The binder covers a largely hydrophobic surface of an ASCH domain-containing protein from Lactobacillaceae, formed by exposed strand edges and the charged loops around them. The first strand of this 94-residue minibinder lies between two target strands and makes backbone hydrogen bonds with both, while its second helix rests alongside. All structures and binding effects described here are computed, not measured.

Target sequence: MTAIKQGHKQIEYRKRFFKDAFQAFVCTTGKNGGIELFIKCDTAIQADAAKLAQIGMTVQQDDYHELIDYFQPSGGLAIPILRMATIEMIPRTTLQAQFDRFSVPQGYYFLDTREKMPLLSMLSAQEIQAQHTFPWADNYAAIAAIK

Starting binder: QLVDEDDENGKLLVFNRKRRKAVKKVLKKYYRDPDKPPVEYDEEEDLYDVELEDGDVLPFTAESLRDMYLVAGFSDETIDAQLALARERAYNRR

The predicted pose of the binder on its target:
């Protein structure tokens, strides 16, 4: 979350996820966690650990060996973050007080369901504070140049 | 640190109508099919894998899978039974 807001993080890494493009609100954990970020993501790049480590190093100067250690032996996904938008943070405790069954996702859950419509309406009503588009045309070109 | 910090990776509240509908479809269509159960439990990761009709496999926690069964119109009693069957099948495969 913080790294995405600062523009340092452009890739969401997952070992297992669906591959299609998506949009999401991001919930952070911890004492001061909550929802303050919305992202639009492109189709995931599926690759082995070595390729993902090269992608991370190339796009955002991630540590090559940390990515190798994370993704071995099976590889995973590099999910491009195309755009981000921030809202005024809604603390997790506020969400829990207002919504009977609010939970922080373990990994993810779908928000666009009938049961979650009140939460979606609250989040969608928030004023956008900042927006950023990441340079994925350049990033895709750099990734394509990796041997 | 940067790769897998929970705060940095975040927890996602996702919009993907196509995949949500695809999950709903297989849960409703195949939940009683003993030959093609739509859900397989992964004991090592404590995740439930849902295989879609196009062959993609989506992982769920017990909580997120319950949400999908509720969207598909199942009662909590039926959902409990479906999760228990998936766990039983995984145990019996040992």
């Amino acid at each position: 979350m913080t790294a995405i807001k600062q523009g340092h993080k452009q890739i969401e890494y997952r070992k297992r996820f669906f591959k299609d493009a998506f949009q999401a609100f991001v919930c952070t954990t911890g004492k001061n966690g909550g929802i303050e970020l919305f992202i639009k993501c492109d189709t995931a790049i599926q690759a082995d650990a070595a390729k993902l480590a090269q992608i991370g190093m190339t796009v955002q100067q991630d540590d090559y060996h940390e990515l190798i250690d994370y993704f071995q032996p099976s590889g995973g996904l590099a999910i491009p973050i195309l755009r981000m938008a921030t809202i005024e943070m809604i603390p997790r405790t506020t969400l829990q007080a207002q919504f009977d069954r609010f939970s922080v996702p373990q990994g993810y859950y779908f928000l666009d369901t009938r049961e979650k419509m009140p939460l979606l309406s609250m989040l969608s009503a928030q004023e956008i504070q900042a927006q950023h588009t990441f340079p994925w045309a350049d990033n895709y070109a750099a990734i394509a140049a990796i041997k | 640190q940067l790769v897998d910090e929970d705060d940095e990776n975040g927890k996602l509240l996702v919009f993907n109508r196509k995949r949500r509908k695809a999950v709903k479809k297989v849960l409703k269509k195949y939940y009683r099919d003993p030959d093609k159960p739509p859900v397989e439990y992964d004991e090592e990761e404590d995740l439930y894998d849902v295989e879609l009709e196009d062959g993609d496999v989506l992982p769920f926690t017990a909580e997120s899978l319950r949400d999908m069964y509720l969207v598909a119109g199942f009662s909590d009693e039926t959902i409990d039974a479906q999760l228990a069957l998936a766990r039983e099948r995984a145990y019996n495969r040992r």

Each step makes its substitutions in the working design, meaning the best binder so far, and is compared with it.

The first step is Lys11Gly, in the binder's first strand. The lysine shares a backbone hydrogen bond with target Cys27 and packs against Cys27, Thr29, Val104 and Pro105. The prediction for Lys11Gly: a better binder, which becomes the working design. Glycine keeps only the backbone bond, but nearby, binder Asn9 gains a hydrogen bond to target Thr29 and binder Leu13 reaches target Ile35. Removing a long side chain may let the strand settle more comfortably.

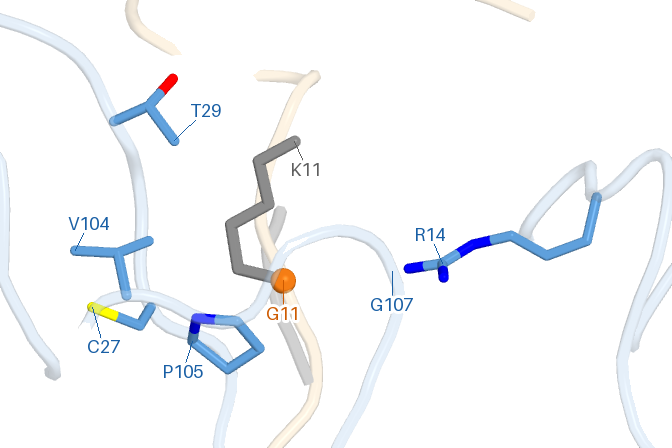
Lys11Gly near target Cys27, Thr29, Val104 and Pro105, with the old side chain in gray, the new residue in orange and the target in blue. These views use one predicted model apiece and draw its polar contacts as dashes; the text follows the consensus of the predictions, so the two can differ.

Glu5Asp and Pro34Ala come together, changing loop residues that have no lasting contact with the target. As long as both are included, the binder is expected to underperform the working design. Neither new residue reaches the target. Elsewhere, binder Asn16 trades target Phe18 and Ala21 for Gln23, but the contacts offer no clear explanation, and neither substitution can be singled out.

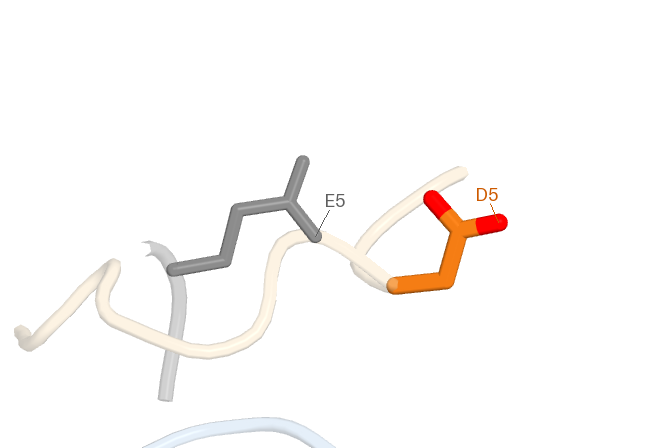
Glu5Asp, with no target residue close enough to draw.

Asp6Tyr puts an aromatic ring in the binder's N-terminal loop, where the aspartate makes no steady contact. Carrying Asp6Tyr, the binder forms a predicted interaction that roughly matches that of the working design, and the substitution is not kept. The ring packs against target Tyr13, a contact that seems to add little, perhaps because it comes from a mobile loop.

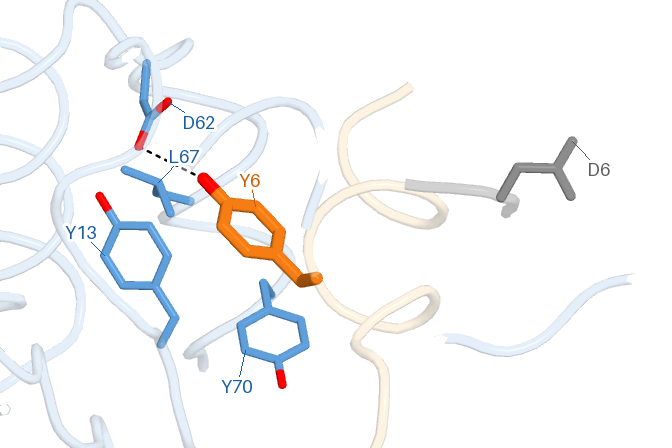
Asp6Tyr with target Tyr13, Asp62, Leu67 and Tyr70.

Phe15His changes the end of the first strand. The phenylalanine pairs its backbone with target Gln23 and packs among Gln23, Phe25, Phe38, Leu111, Asp112 and Leu120. With Phe15His, predicted binding weakens. Histidine keeps the backbone pairing and hydrogen-bonds to target Asp112, but loses the hydrophobic partners, while binder Arg20 loses its salt bridge to Asp112. A smaller, polar ring is probably a poor filling for this greasy pocket.

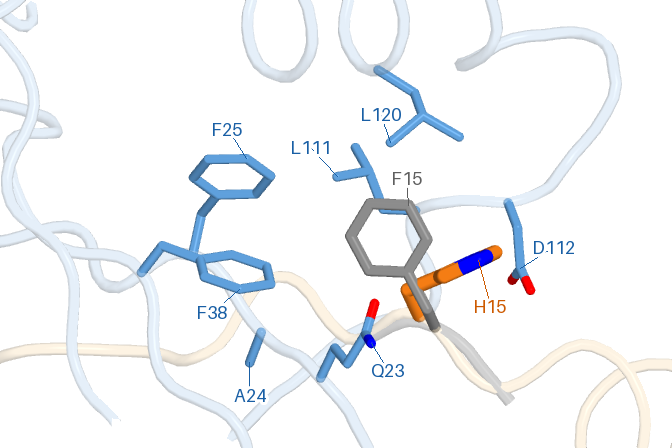
Phe15His among target Gln23, Phe25, Phe38, Leu111, Asp112 and Leu120.

Asp6Tyr is next combined with Leu58Thr. Asp6 has no regular partner, and Leu58, in the binder's fourth strand, packs against target Phe18. If both are applied, binding is predicted to go up, and the pair enters the working design. Tyr6 now lies against target Tyr13, Asp62, Leu67 and Tyr70, while Thr58 only grazes Phe18 and Tyr108. Binder Glu45 and Leu47 gain packing against target Arg16. Since Asp6Tyr alone made no difference, Leu58Thr is the likelier contributor, possibly because a smaller, strand-favoring residue lets this part of the binder seat better.

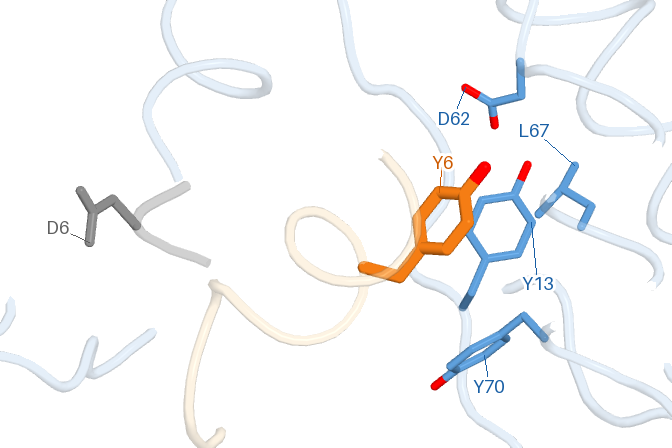
Asp6Tyr, made together with Leu58Thr, beside target Tyr13, Asp62, Leu67 and Tyr70.

Tyr6Asp restores the original residue, removing the ring that rests on target Tyr13, Asp62, Leu67 and Tyr70. The result for Tyr6Asp: a better binder by prediction, and the new working design. The aspartate merely brushes target Met1. Along the first strand, binder Leu13 gains target Cys27, Phe15 gains Ala24, and Asn16 hydrogen-bonds to Gln23. The tyrosine's packing thus appears dispensable. The working design now carries just Lys11Gly and Leu58Thr, which isolates Leu58Thr as a predicted gain over Lys11Gly alone.

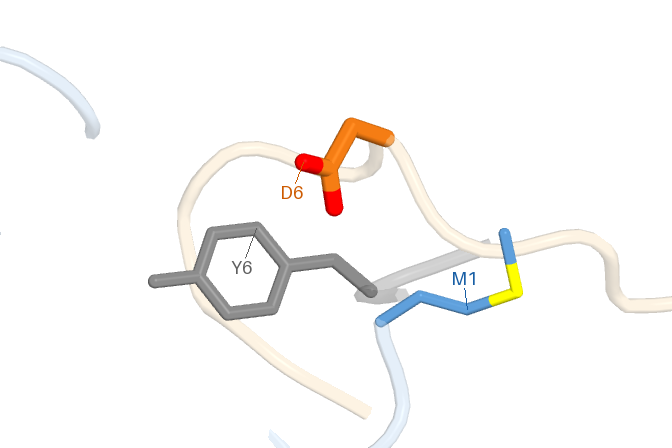
Tyr6Asp near target Met1.

Asn9Arg alters the loop leading into the first strand, where the asparagine lightly touches target Cys27, Thr28 and Thr29. As long as Asn9Arg is present, the binder is predicted to fall short of the working design. Arginine only skims Thr29, so its charge finds no partner. The strand contacts just gained with target Cys27, Ala24 and Gln23 also disappear, which may reflect a small shift in how the strand sits.

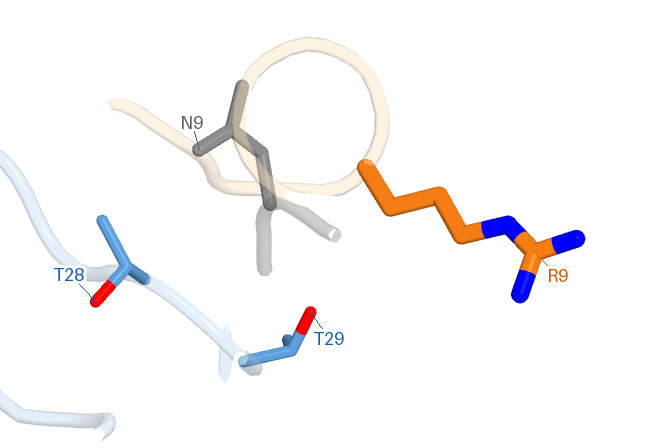
Asn9Arg beside target Thr28 and Thr29.

Phe15His is tried on the current working design, where the phenylalanine touches target Ala24 as well as its earlier pocket partners. Carrying Phe15His, the binder forms a modelled interaction that is far weaker than that of the working design. Histidine packs only against target Gln23 and Asp112, this time without the hydrogen bond to Asp112. Both backgrounds suggest that the pocket needs a large nonpolar side chain.

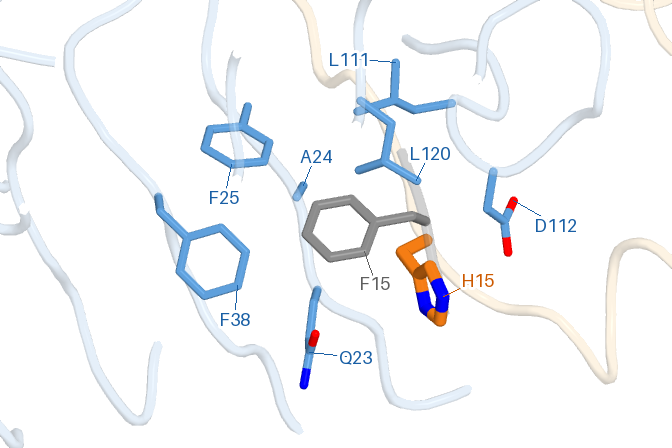
Phe15His with target Gln23, Ala24, Phe25, Phe38, Leu111, Asp112 and Leu120.

Asp67Ala falls in the binder's second helix. The aspartate hydrogen-bonds to the backbone of target Phe110, packs against Phe110 and Thr113, and forms a salt bridge with Lys116. With Asp67Ala, computed binding weakens sharply. Alanine holds no steady contact with the target. The carboxylate probably anchors the helix by satisfying a backbone donor and a positive charge at once, which a methyl group cannot do.

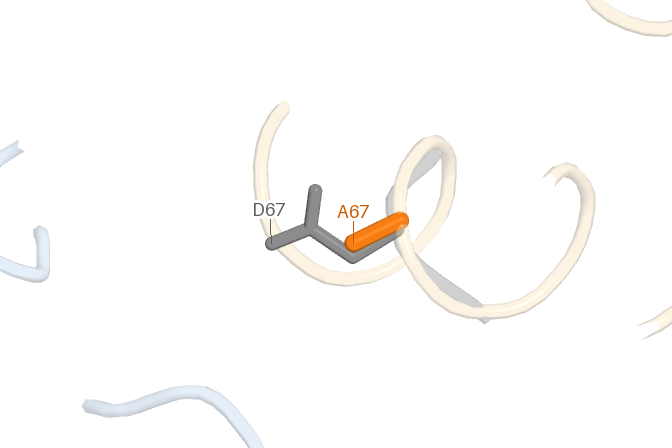
Asp67Ala, with no target residue near enough to be shown.

Asn9Asp and Asp67Thr are made together. Asn9 sits loosely by target Cys27, Thr28 and Thr29, while Asp67 engages Phe110, Thr113 and Lys116. If this pair is applied, binding is expected to go down steeply. Asp9 remains only lightly in touch. Thr67 packs against Phe110 without the hydrogen bond or salt bridge, and binder Glu63 loses its hydrogen bond to the backbone of target Gln106. Losing the carboxylate at 67 would fit the alanine result, though a contribution from Asn9Asp cannot be excluded.

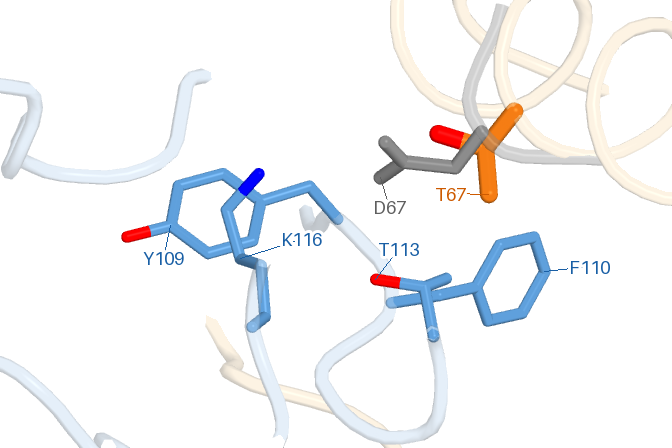
Asp67Thr, made together with Asn9Asp, near target Tyr109, Phe110, Thr113 and Lys116.

Leu12Tyr enlarges a residue in the middle of the first strand. The leucine packs against target Phe17, Phe22, Ala24 and Val26, and its backbone pairs with Gly107 and Tyr109. The prediction for Leu12Tyr: a worse binder. Tyrosine keeps these contacts, reaches target Ile39 and hydrogen-bonds to Glu12, yet the neighboring strand contacts with Cys27, Ala24 and Gln23 are lost. The ring may be too bulky for the strand to stay in place.

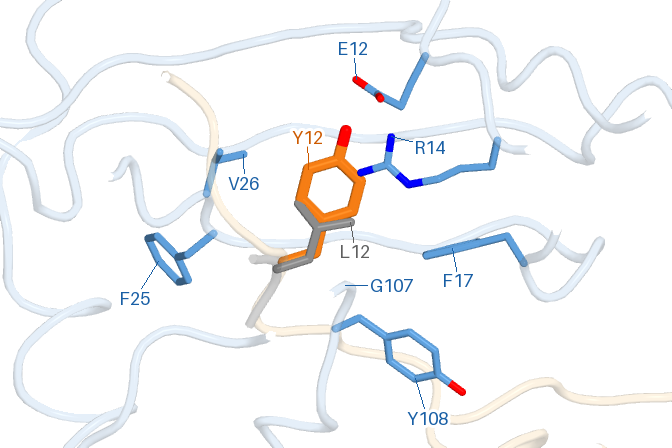
Leu12Tyr near target Glu12, Arg14, Phe17, Val26 and Tyr108.

Glu5Lys reverses a charge in the N-terminal loop, where the glutamate has no consistent target partner. As long as Glu5Lys is included, the binder is expected to trail the working design. Lysine finds no partner either. Binder Gln1 and Leu2 come to rest on target Tyr70, and the same strand contacts drop out. Because that loss recurs with unrelated substitutions, it is weak evidence of a cause, and this result stays unexplained.

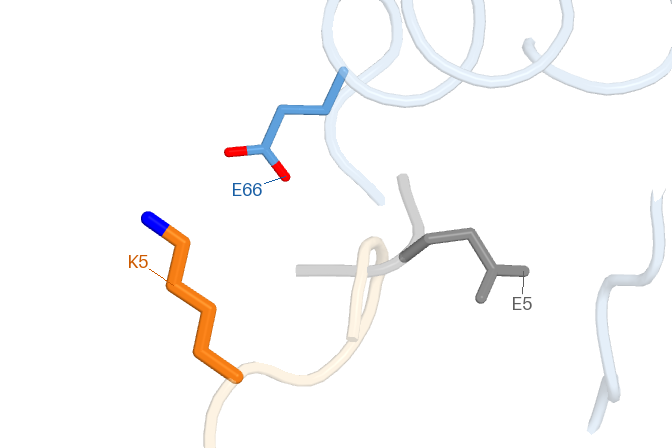
Glu5Lys with target Glu66.

Leu12Phe places a ring without a hydroxyl where leucine meets target Phe17, Phe22, Ala24 and Val26. Carrying Leu12Phe, the binder forms an interaction predicted to be weaker than that of the working design. Phenylalanine adds packing against target Glu12, Arg14 and Ile39, with the same neighboring losses as tyrosine. Since both rings fare worse, size or shape is a likelier problem than the hydroxyl.

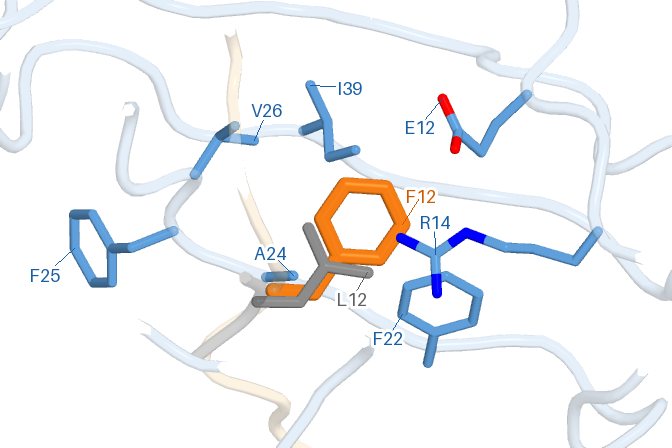
Leu12Phe among target Glu12, Arg14, Phe22, Ala24, Val26 and Ile39.

Arg17Lys keeps the positive charge in the loop after the first strand. The arginine packs against target Phe18, Asp20 and Phe110 and forms a salt bridge with Asp20. With Arg17Lys, modelled binding weakens. Lysine gives up all of these and only brushes target Asp112. Arginine's flat guanidinium group is probably better suited to lying against aromatic rings while pairing with a carboxylate.

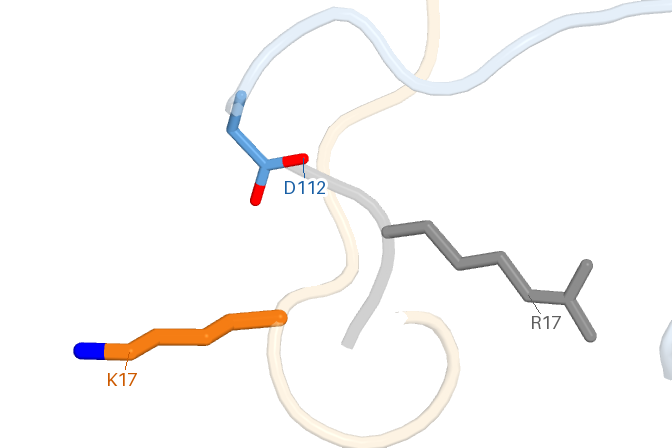
Arg17Lys near target Asp112.

Arg20Lys makes the same exchange in the binder's first helix. This arginine packs against target Asp112, hydrogen-bonds to its backbone and forms a salt bridge with its side chain. If Arg20Lys is applied, predicted binding goes down. Lysine retains both polar interactions but loses the packing, suggesting that the broader arginine head contributes more than charge.

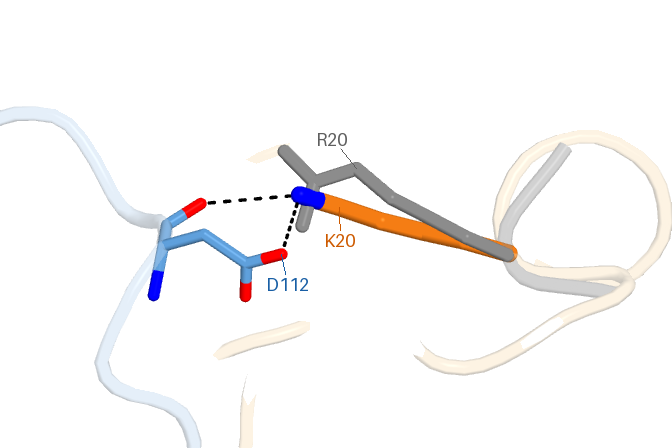
Arg20Lys beside target Asp112.

Asp4Glu is paired with Val14Leu. Asp4, in the N-terminal loop, has no stable contact. Val14, in the first strand, packs against target Phe18, Phe22, Tyr108 and Phe110 and pairs its backbone with Tyr109 and Leu111. The computed outcome for the pair: a worse binder. Glu4 stays clear of the target, while Leu14 keeps the valine's contacts and adds Phe17. Leucine may crowd this aromatic cluster, and it favors strands less than valine does, but the substitutions are not tested separately.

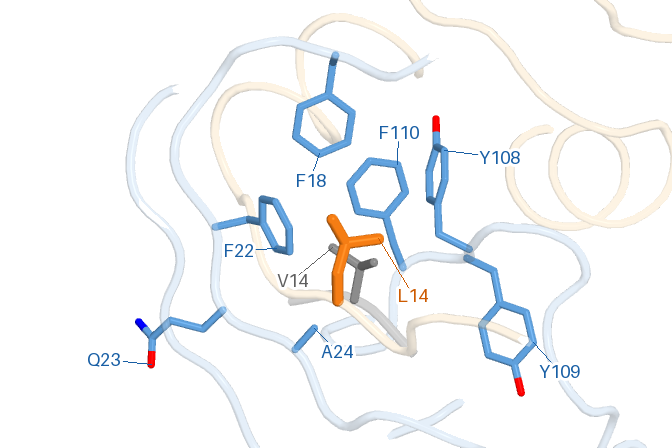
Val14Leu, made together with Asp4Glu, among target Phe18, Phe22, Tyr108 and Phe110.

Pro37Val is paired with Ser64Glu. Pro37 is a loop residue with no steady target contact, and Ser64, in the second helix, hydrogen-bonds to target Tyr108 and packs against Tyr108 and Phe110. As long as both are included, the binder is predicted to fall far below the working design. Val37 makes no lasting contact, Glu64 retains only Phe110, and binder Arg20 loses its hold on target Asp112. A longer, charged side chain may fit badly against the target's rings, although removing the proline could also disturb the binder's fold.

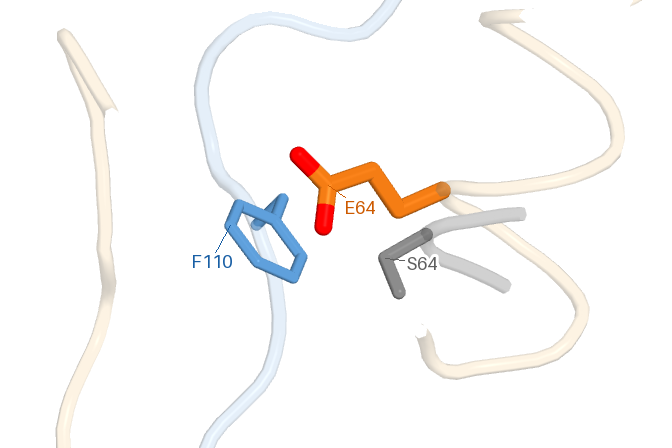
Ser64Glu, made together with Pro37Val, beside target Phe110.

The best design overall is the one reached with Tyr6Asp, and it differs from the start only by Lys11Gly and Leu58Thr. It is predicted to bind far better than the starting binder, and its interface is modelled with confidence.

Final binder: QLVDEDDENGGLLVFNRKRRKAVKKVLKKYYRDPDKPPVEYDEEEDLYDVELEDGDVTPFTAESLRDMYLVAGFSDETIDAQLALARERAYNRR

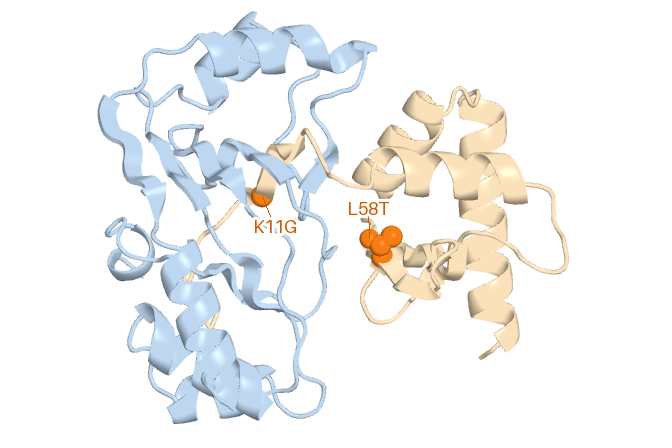
The final complex, with the target in pale blue, the binder in pale orange and the substitutions Lys11Gly and Leu58Thr as orange spheres.

The predictions favor a binder whose residues 11 to 15 pair by their backbone with the target strands around Phe25 and Tyr109. Along that binder strand they prefer glycine over lysine at 11, leucine over an aromatic ring at 12, and phenylalanine at 15 to fill the pocket of target Phe25, Phe38, Leu111 and Leu120. Leu13 and, more tentatively than a lone substitution could establish, valine at 14 complete this hydrophobic run.

Around the strand, they favor binder Asp67 facing target Lys116 and the Phe110 backbone, arginines at 17 and 20 facing target Asp20 and Asp112, threonine over leucine at 58, and probably a small serine at 64. Acidic binder residues 42, 45 and 49 pair with target Arg16, though they are untested. The changes to avoid are a polar ring at 15, extra bulk at 12, loss of the carboxylate at 67 and lysine in place of either arginine. Added contacts are no guide in themselves, since aromatic rings at 6 and 12 touch more of the target without a predicted benefit of their own.